# Designing a nanobody against a bacterial PIN family protein

Our target was a putative toxin-antitoxin system toxin component of the PIN family, from bacteria.

Target: MRVMLDTNVLISMALFPNPQVLRIMEVVTWKYDLVISTYVIDEFREVVARKFPGYLSSVDRFLARLDYESAVMPLHIPENLYQIRDPNDYPILYAATHSNVDIFVTGDKDFADVRLTYPEILTPAEFLERYADGKSIVE

Starting nanobody, numbered sequentially along the chain: EVQLVESGGGLVQAGGSLRLFCAASGFTFSDYTFAWLRQAPGKRREWVALISIFDITYYADSVKDRFTISRDNAKNTVSLQMNSLKPEDTAIYFCARIDLDGSLLWGQGTQVTVSS

This is the structural model for those sequences.
Amino acid sequence: MRVMLDTNVLISMALFPNPQVLRIMEVVTWKYDLVISTYVIDEFREVVARKFPGYLSSVDRFLARLDYESAVMPLHIPENLYQIRDPNDYPILYAATHSNVDIFVTGDKDFADVRLTYPEILTPAEFLERYADGKSIVE
Amino acid sequence: EVQLVESGGGLVQAGGSLRLFCAASGFTFSDYTFAWLRQAPGKRREWVALISIFDITYYADSVKDRFTISRDNAKNTVSLQMNSLKPEDTAIYFCARIDLDGSLLWGQGTQVTVSS
């Protein structure tokens, strides 16, 4: 099963870790296949370059060590495939629907109103409730 | 080869302070997030504080404003400054390295006992 994370989940994992995000990474890494779009990677790097100058080499090492499949996005995306309130979320939704992923994990409330049968759009809490077994592979 | 060694635990009166240290060896220290966790007798292990590779910190509500996690990349150490200690803080305290897959590497722990 292939799981895609949005940019904010990836940022939390790298910069602002907490027990929930650490649990997500454990479940995804040990049981499933992590997929990250090139759009999300580019946005992550842009955020770090802007807000944490001097840490880009740390980001590069983090991404190089993370076991994921990169989903390559086209430079030009068809317009008007989805109705979404925040236009900055449109490329993220396009990536989630065109990367052959089963689950898209996001905490962004703008995605809560998107009616899709595939992929499943879940919050971090919903993902853990449905797909985390009660037993961690971590000790 | 890979090791985390905690120190600084002991017996302290309520309202007192302690500073815990965690010495790391056998890996590139600056590449990892670290945590302090604790386990009281008869209770499950709970996390206390985290510090990211960017020095950004997170604290459990029960210790916020009393405890401070810090790291020293030059000395390969993680510290936990514990102020205003309470009997409820009595536990074995563990230093942990957090891997990218969410797994933890633990030290052996250091006992902290807070008497009333």
């Amino acid at each position: 099963m292939r799981v895609m994370l949005d940019t904010n989940v990836l940022i939390s994992m790298a910069l602002f870790p907490n027990p929930q995000v650490l649990r997500i990474m454990e479940v995804v890494t040990w049981k499933y296949d992590l997929v990250i779009s090139t759009y999300v990677i580019d946005e992550f790097r842009e955020v770090v370059a802007r807000k944490f100058p001097g840490y880009l080499s740390s980001v590069d090492r983090f991404l190089a060590r993370l076991d994921y499949e990169s989903a390559v996005m086209p430079l030009h995306i068809p317009e008007n495939l989805y109705q979404i309130r925040d236009p900055n979320d449109y490329p993220i939704l396009y990536a989630a629907t065109h990367s052959n992923v089963d689950i898209f994990v996001t905490g962004d409330k703008d995605f809560a109103d998107v009616r899709l049968t595939y992929p499943e759009i879940l919050t971090p809490a919903e993902f853990l409730e449905r797909y985390a077994d009660g037993k961690s592979i971590v000790e | 080869e890979v090791q985390l060694v905690e120190s600084g635990g002991g017996l302290v009166q309520a309202g007192g302070s302690l500073r815990l240290f965690c010495a790391a060896s056998g890996f590139t220290f600056s590449d990892y997030t670290f945590a302090w966790l604790r386990q009281a007798p008869g209770k499950r292990r709970e996390w206390v504080a985290l510090i990211s590779i960017f020095d950004i910190t997170y604290y459990a509500d029960s210790v916020k404003d009393r405890f401070t996690i810090s790291r020293d990349n030059a000395k390969n150490t993680v510290s936990l400054q514990m102020n205003s200690l309470k009997p409820e803080d009595t536990a074995i305290y563990f230093c942990a390295r957090i891997d990218l897959d969410g797994s933890l590497l633990w030290g052996q722990g250091t006992q902290v006992t807070v008497s009333s």

Every structure and binding effect here was a computed prediction, presumably reasonable but never measured.

## 1. L100D

Let's begin in the binder's CDR3, where L100 rested against the target's F62, R65 and L66. With L100D, the binder was predicted to hold the target less firmly. The aspartate formed a salt bridge with R65 but gave up F62 and L66. A charge pair was apparently poor compensation for leaving that hydrophobic patch, so we kept the starting design.

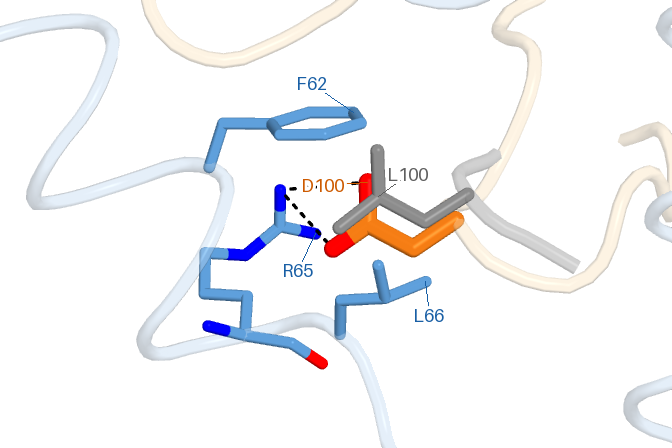
L100D, with the old side chain in gray, the new one in orange, and target residues F62, R65 and L66 in blue. Dashes in these pictures mark polar contacts in a single prediction; only those that persist from model to model count as bonds in the text.

## 2. L100D and S103I

This candidate paired the same substitution with S103I, at a CDR3 serine that had no consistent target contact. The variant showed reduced predicted binding. I103 reached the target's W30, D100 touched F62 and paired with R65, and the binder's R44 gained a salt bridge to target E139. Even together, these seemingly could not replace the leucine. Neither substitution stayed.

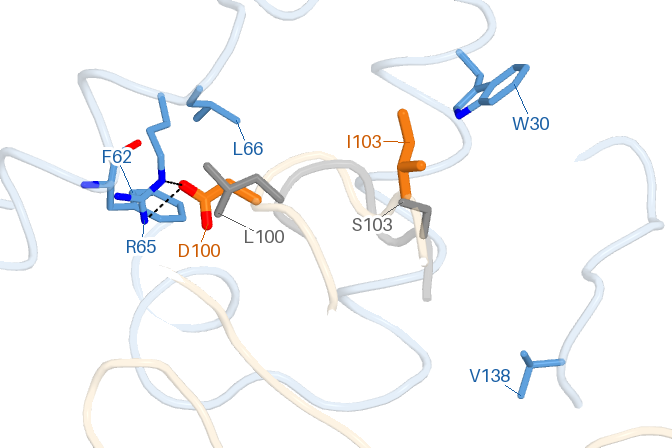
L100D and S103I, with target residues W30, F62, R65, L66 and V138.

## 3. I53G and F54L

Now to CDR2, for I53G and F54L. I53 only grazed the target's A14, Y55 and S58, while F54 nestled among its L15, V48, F52 and Y55. This variant's predicted engagement with the target faded sharply. No reliable bound arrangement emerged, leaving no contacts to examine. Glycine may have loosened the loop, or leucine may have fitted poorly; we could not separate the two, and dropped both.

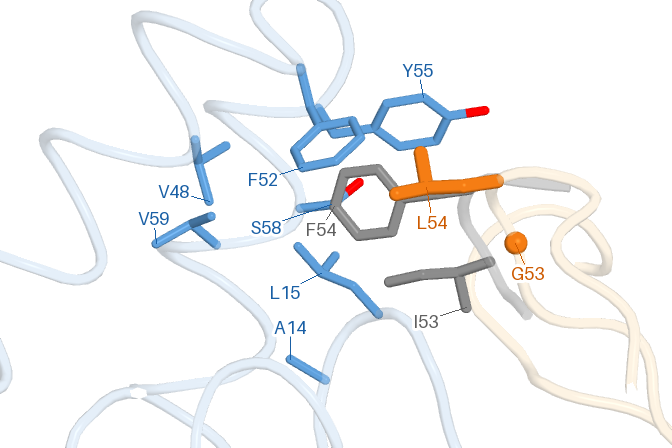
I53G and F54L, with target residues including L15, V48, F52 and Y55.

## 4. L100S and G102R

Back in CDR3, L100S replaced the leucine on the target's F62, R65 and L66, and G102R replaced a glycine that brushed its L22 and E26. When these entered the best design so far, predicted binding was greatly weakened. The complex could not be modelled with confidence. Lost hydrophobic contact or crowding by arginine could each have contributed, and the pair was discarded.

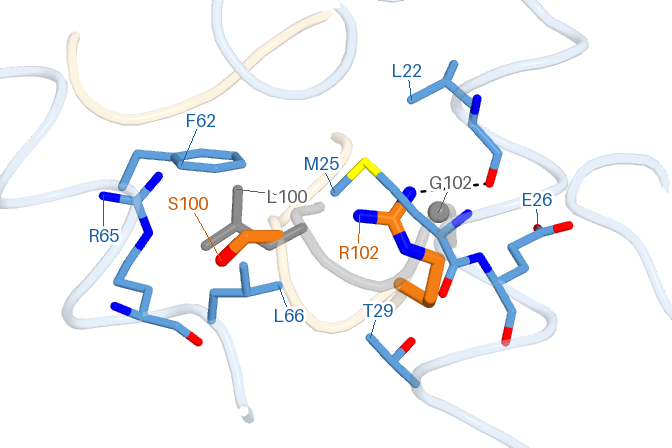
L100S and G102R, with target residues including L22, E26, F62, R65 and L66.

## 5. G102L

What about G102L alone, at that glycine beside the target's L22 and E26? Edited this way, the binder was expected to bind far less strongly. Again, its placement on the target was uncertain. Both large replacements had now fared badly, suggesting that this spot had little room, or that the loop needed glycine's backbone freedom. G102 stayed.

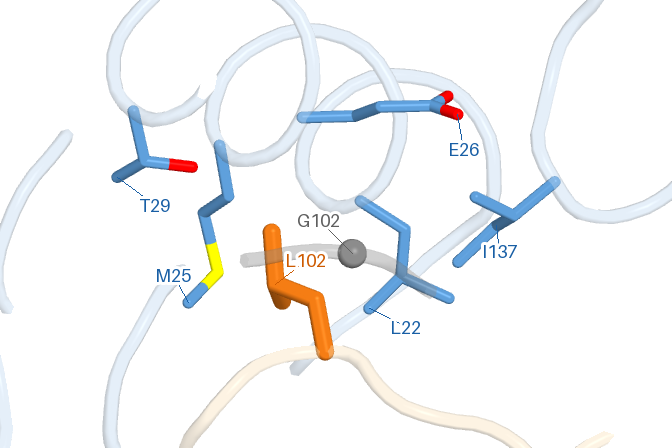
G102L, with target residues including L22, M25 and E26.

## 6. T33H

In CDR1, we came to T33H, at a threonine that just reached the target's P17. Carrying it, the binder was predicted to bind more readily. Histidine hydrogen-bonded to the backbone of target M13 and lay against A14 and P17, while the binder's L50 also picked up P17. The ring probably spanned a gap that threonine could not, supplying both surface contact and a polar partner. This became the best design so far.

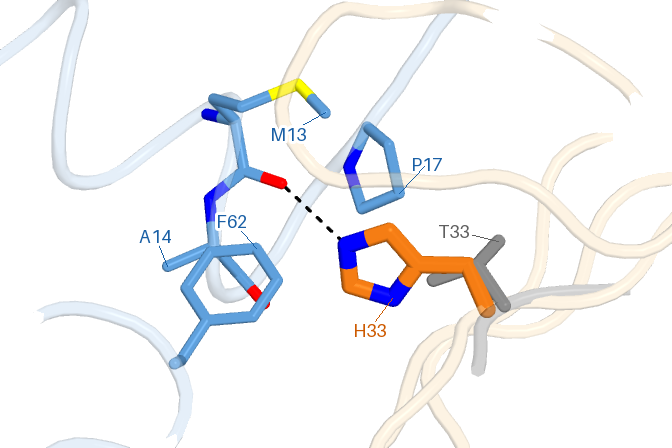
T33H, with target residues M13, A14, P17 and F62.

## 7. Y32S

Next door, Y32S replaced a tyrosine that both leaned on the target's R65 and hydrogen-bonded to it. With this substitution, the modelled binder held the target far less firmly. Serine made no lasting contact, and the losses spread: binder H33 left target A14, binder F54 left V48, and binder S52 lost its bond to the L15 backbone. The tyrosine may therefore have helped seat both CDR1 and CDR2. We retained it.

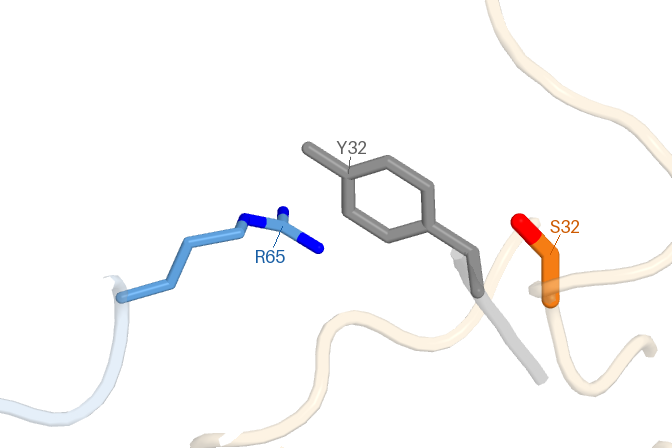
Y32S, with target residue R65.

## 8. F54I and L100V

Here were two smaller, branched side chains, F54I and L100V. At this stage, F54 touched the target's L15, V48, F52, Y55 and V59, and L100 touched its F62 and R65. The variant showed improved predicted binding.

I54 kept L15, F52 and Y55, while V100 covered F62, R65 and L66. The binder's H33 gained target F62, although its D101 lost a backbone bond to E26. Compact hydrophobic residues may have let the surfaces settle together better, but neither substitution could take the credit alone. Both joined T33H in the best design so far.

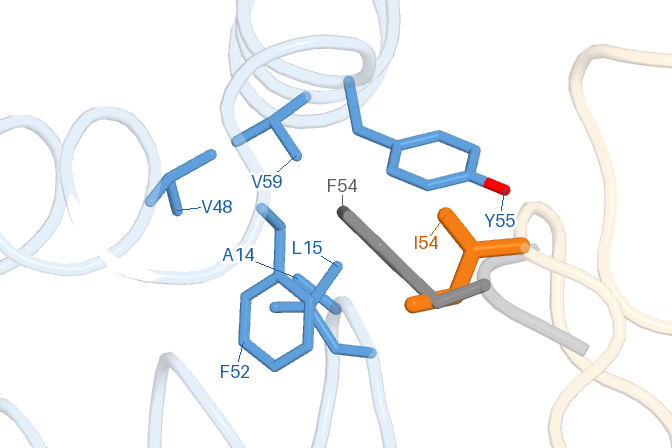
F54I, with target residues including L15, V48, F52, Y55 and V59.

## 9. D101L

Then came D101L, at a CDR3 aspartate that sat against the target's T29 and hydrogen-bonded to it through its own backbone. This variant's modelled engagement faded. Leucine preserved both interactions and added target L66, and binder I54 reached F16. However, binder H33 lost A14 and F62, and binder L50 lost L22. Perhaps the local gain came with a less favorable seating overall. We kept the aspartate.

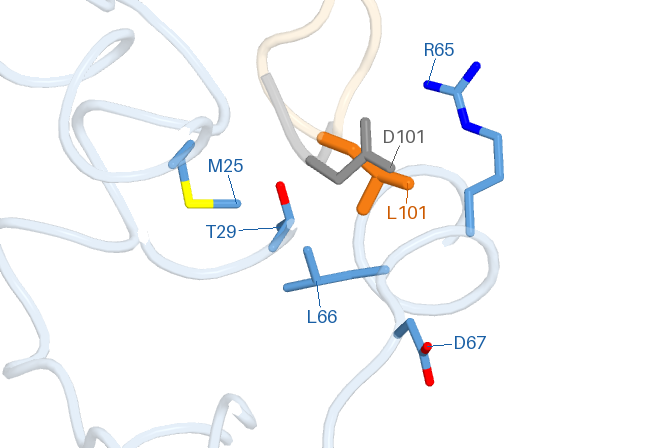
D101L, with target residues including M25, T29 and L66.

## 10. Y58S and D101E

This candidate combined Y58S, at a CDR2 tyrosine lying on the target's N18 and P19, with D101E beside its T29. When these were introduced, predicted binding was essentially unchanged. S58 in the binder lost steady contact, while E101 stayed on T29 and made a backbone bond with target E26. The binder's Y32 also gained a hydrogen bond to R65. Either the tyrosine at 58 mattered little or gains offset its loss. Neither substitution was adopted.

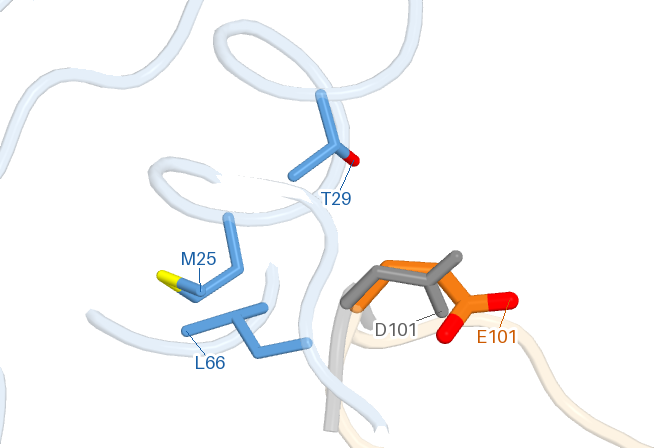
D101E, with target residues M25, T29 and L66.

## 11. L50G and Y58G

With L50G and Y58G, two CDR2 side chains disappeared: L50 had touched the target's P17 and L22, and Y58 its N18 and P19. So edited, the binder was expected to bind less strongly. Neither glycine held a contact, and binder W106 lost target V138, although binder D101 gained hydrogen bonds to E26 and W30. Uncovering this proline-rich stretch probably cost packing, and two glycines may also have made the binder floppier. We left both behind.

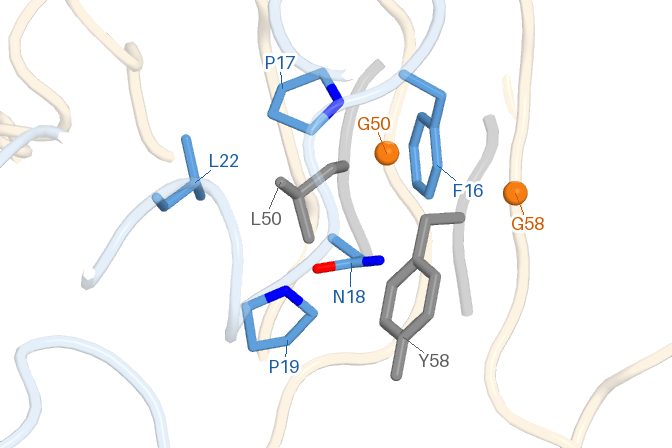
L50G and Y58G, with target residues including P17, N18, P19 and L22.

## 12. L50Y

L50Y put an aromatic ring in place of that leucine on the target's P17 and L22. The modelled binder now bound about as readily as before. Tyrosine kept L22 and exchanged P17 for N18 and P19, while binder H33 shifted toward target L15 and away from F62. The site seemed to accept a larger side chain without rewarding it, so L50 remained.

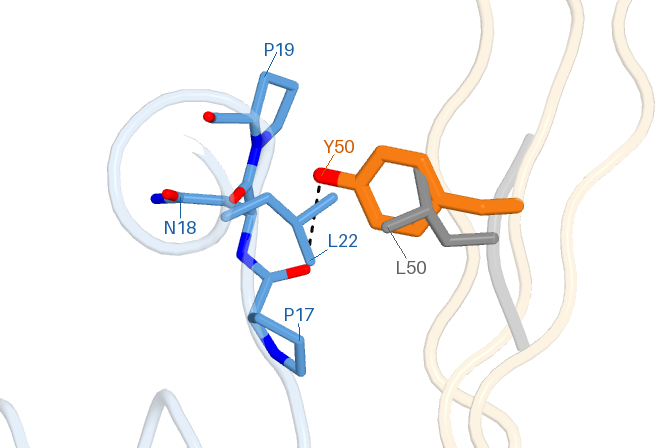
L50Y, with target residues P17, N18, P19 and L22.

## 13. L50Y and S52E

Now consider L50Y together with S52E, at a CDR2 serine that hydrogen-bonded to the backbone of target L15 and touched P17. With this pair, the binder was predicted to hold the target far less firmly.

E52 lay against the target's F16 and P17 without the serine's bond. Binder H33 lost its bond to M13, despite gaining one to A14, and Y50 bonded to the P17 backbone. Since L50Y alone had been neutral, the evidence pointed to S52E, which probably forced a long, charged side chain into a snug, largely nonpolar site. We took neither forward.

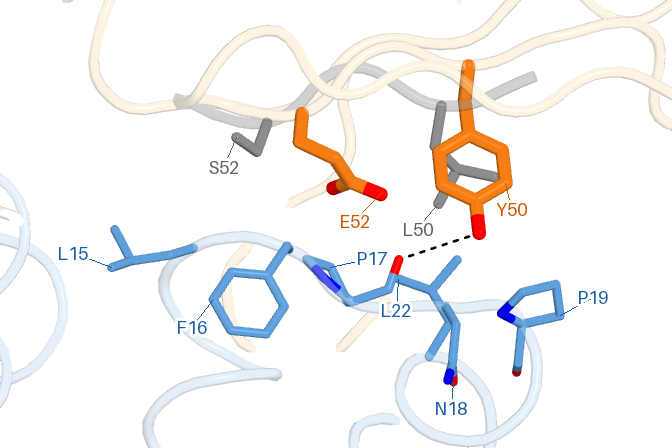
L50Y and S52E, with target residues including L15, F16, P17 and P19.

## 14. I56A and D101Y

I56A shortened a CDR2 residue on the target's F16, while D101Y enlarged the one on its T29. The variant showed about the same predicted binding. Alanine still touched F16. Tyrosine kept T29, reached target L66 and D67, and hydrogen-bonded to the backbones of R65 and D67. Meanwhile, binder L50 lost L22 and binder D99 lost its salt bridge to R65. Gains and losses may have cancelled, and the best design so far stood.

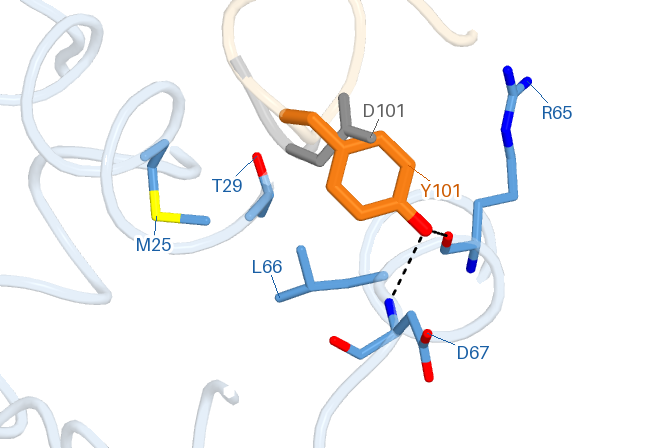
D101Y, with target residues including T29, R65, L66 and D67.

## 15. H33S and V100L

Next were H33S and V100L. H33 had been bonding to the target's M13 backbone and touching A14, P17 and F62, while V100 covered F62, R65 and L66. This variant's predicted engagement fell steeply. Serine merely skimmed P17, leucine missed L66, and binder Y32 no longer rested on R65. Because leucine had served earlier designs, losing histidine looked the likelier cause, though this pair could not establish that. Both were set aside.

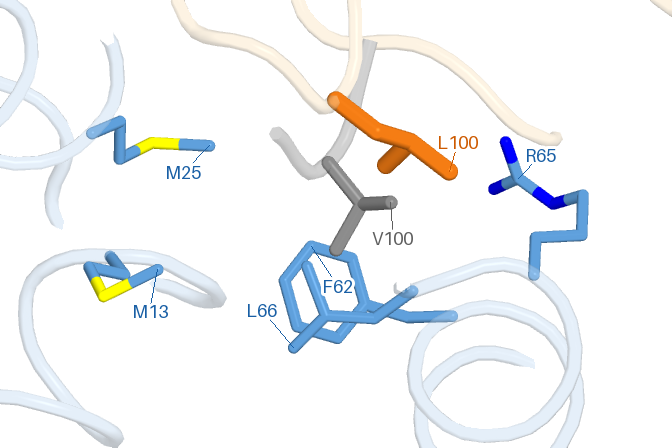
V100L, with target residues including F62, R65 and L66.

## 16. S52L and D101W

S52L and D101W added bulk at the serine touching the target's L15 backbone and P17, and at the aspartate on its T29. When they entered the best design so far, predicted binding was severely weakened. No dependable complex emerged. Leucine could not supply serine's side-chain hydrogen bond, echoing S52E, but tryptophan might also have been too large. We kept neither.

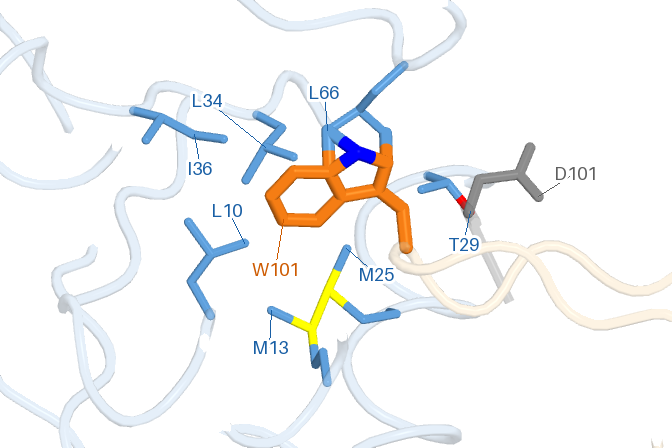
D101W, with target residues including M13, M25, T29 and L66.

## 17. I56S and D99E

I56S changed the isoleucine on the target's F16, and D99E lengthened a CDR3 aspartate that formed a salt bridge with its R65. Edited this way, the binder was expected to bind more strongly.

S56 still touched F16, while E99 lost the salt bridge and only brushed target M13. Elsewhere, binder D31 gained a hydrogen bond to target S58, and binder H33 gained one to the A14 backbone while losing some packing. Binder R44 came close to the similarly charged target K135. These mixed changes did not clearly explain the improvement, or assign it to either substitution. We kept both.

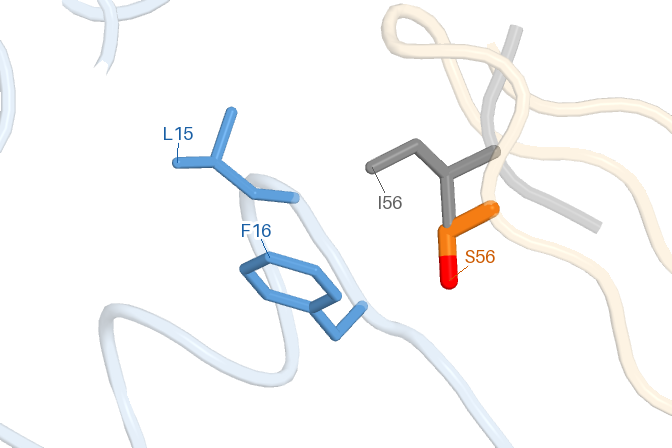
I56S, with target residues L15 and F16.

## What this target wants

That candidate was the best overall, carrying T33H, F54I, I56S, D99E and L100V. Its interface was confidently modelled, and its predicted binding was far better than the starting design's.

Final design: EVQLVESGGGLVQAGGSLRLFCAASGFTFSDYHFAWLRQAPGKRREWVALISIIDSTYYADSVKDRFTISRDNAKNTVSLQMNSLKPEDTAIYFCARIEVDGSLLWGQGTQVTVSS

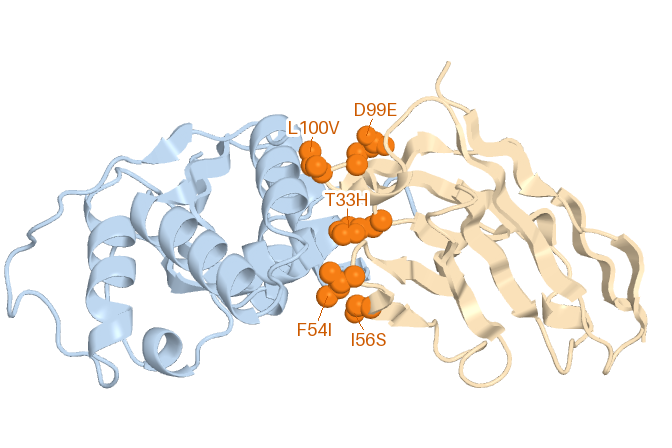
The whole final complex, with the target in pale blue, the binder in pale orange, and side chains that differ from the start as orange spheres.

So what did the predictions favor? Along the target's M13 to P17, they favored side chains able to bond to its backbone: histidine at binder position 33 and a small serine at 52. At the target's R65, they favored keeping the binder's Y32, with its D31 pairing with nearby R61.

They also favored hydrophobic cover, with binder I54 against target L15, F16, F52 and Y55, and binder V100 against F62, R65 and L66. Binder position 50 accepted leucine or tyrosine near target P19 and L22. The framework's W47 and W106 extended the interface to target V138, though neither was varied.

Binder positions 56 and 58 tolerated smaller residues, and 101 tolerated glutamate or tyrosine, although each was tested in a pair, and leucine alone at 101 fared worse.

The predictions argued against enlarging the binder's G102 or S52, shrinking Y32 or H33, stripping both 50 and 58 to glycine, and above all assuming that a new salt bridge would repay lost hydrophobic contact at position 100.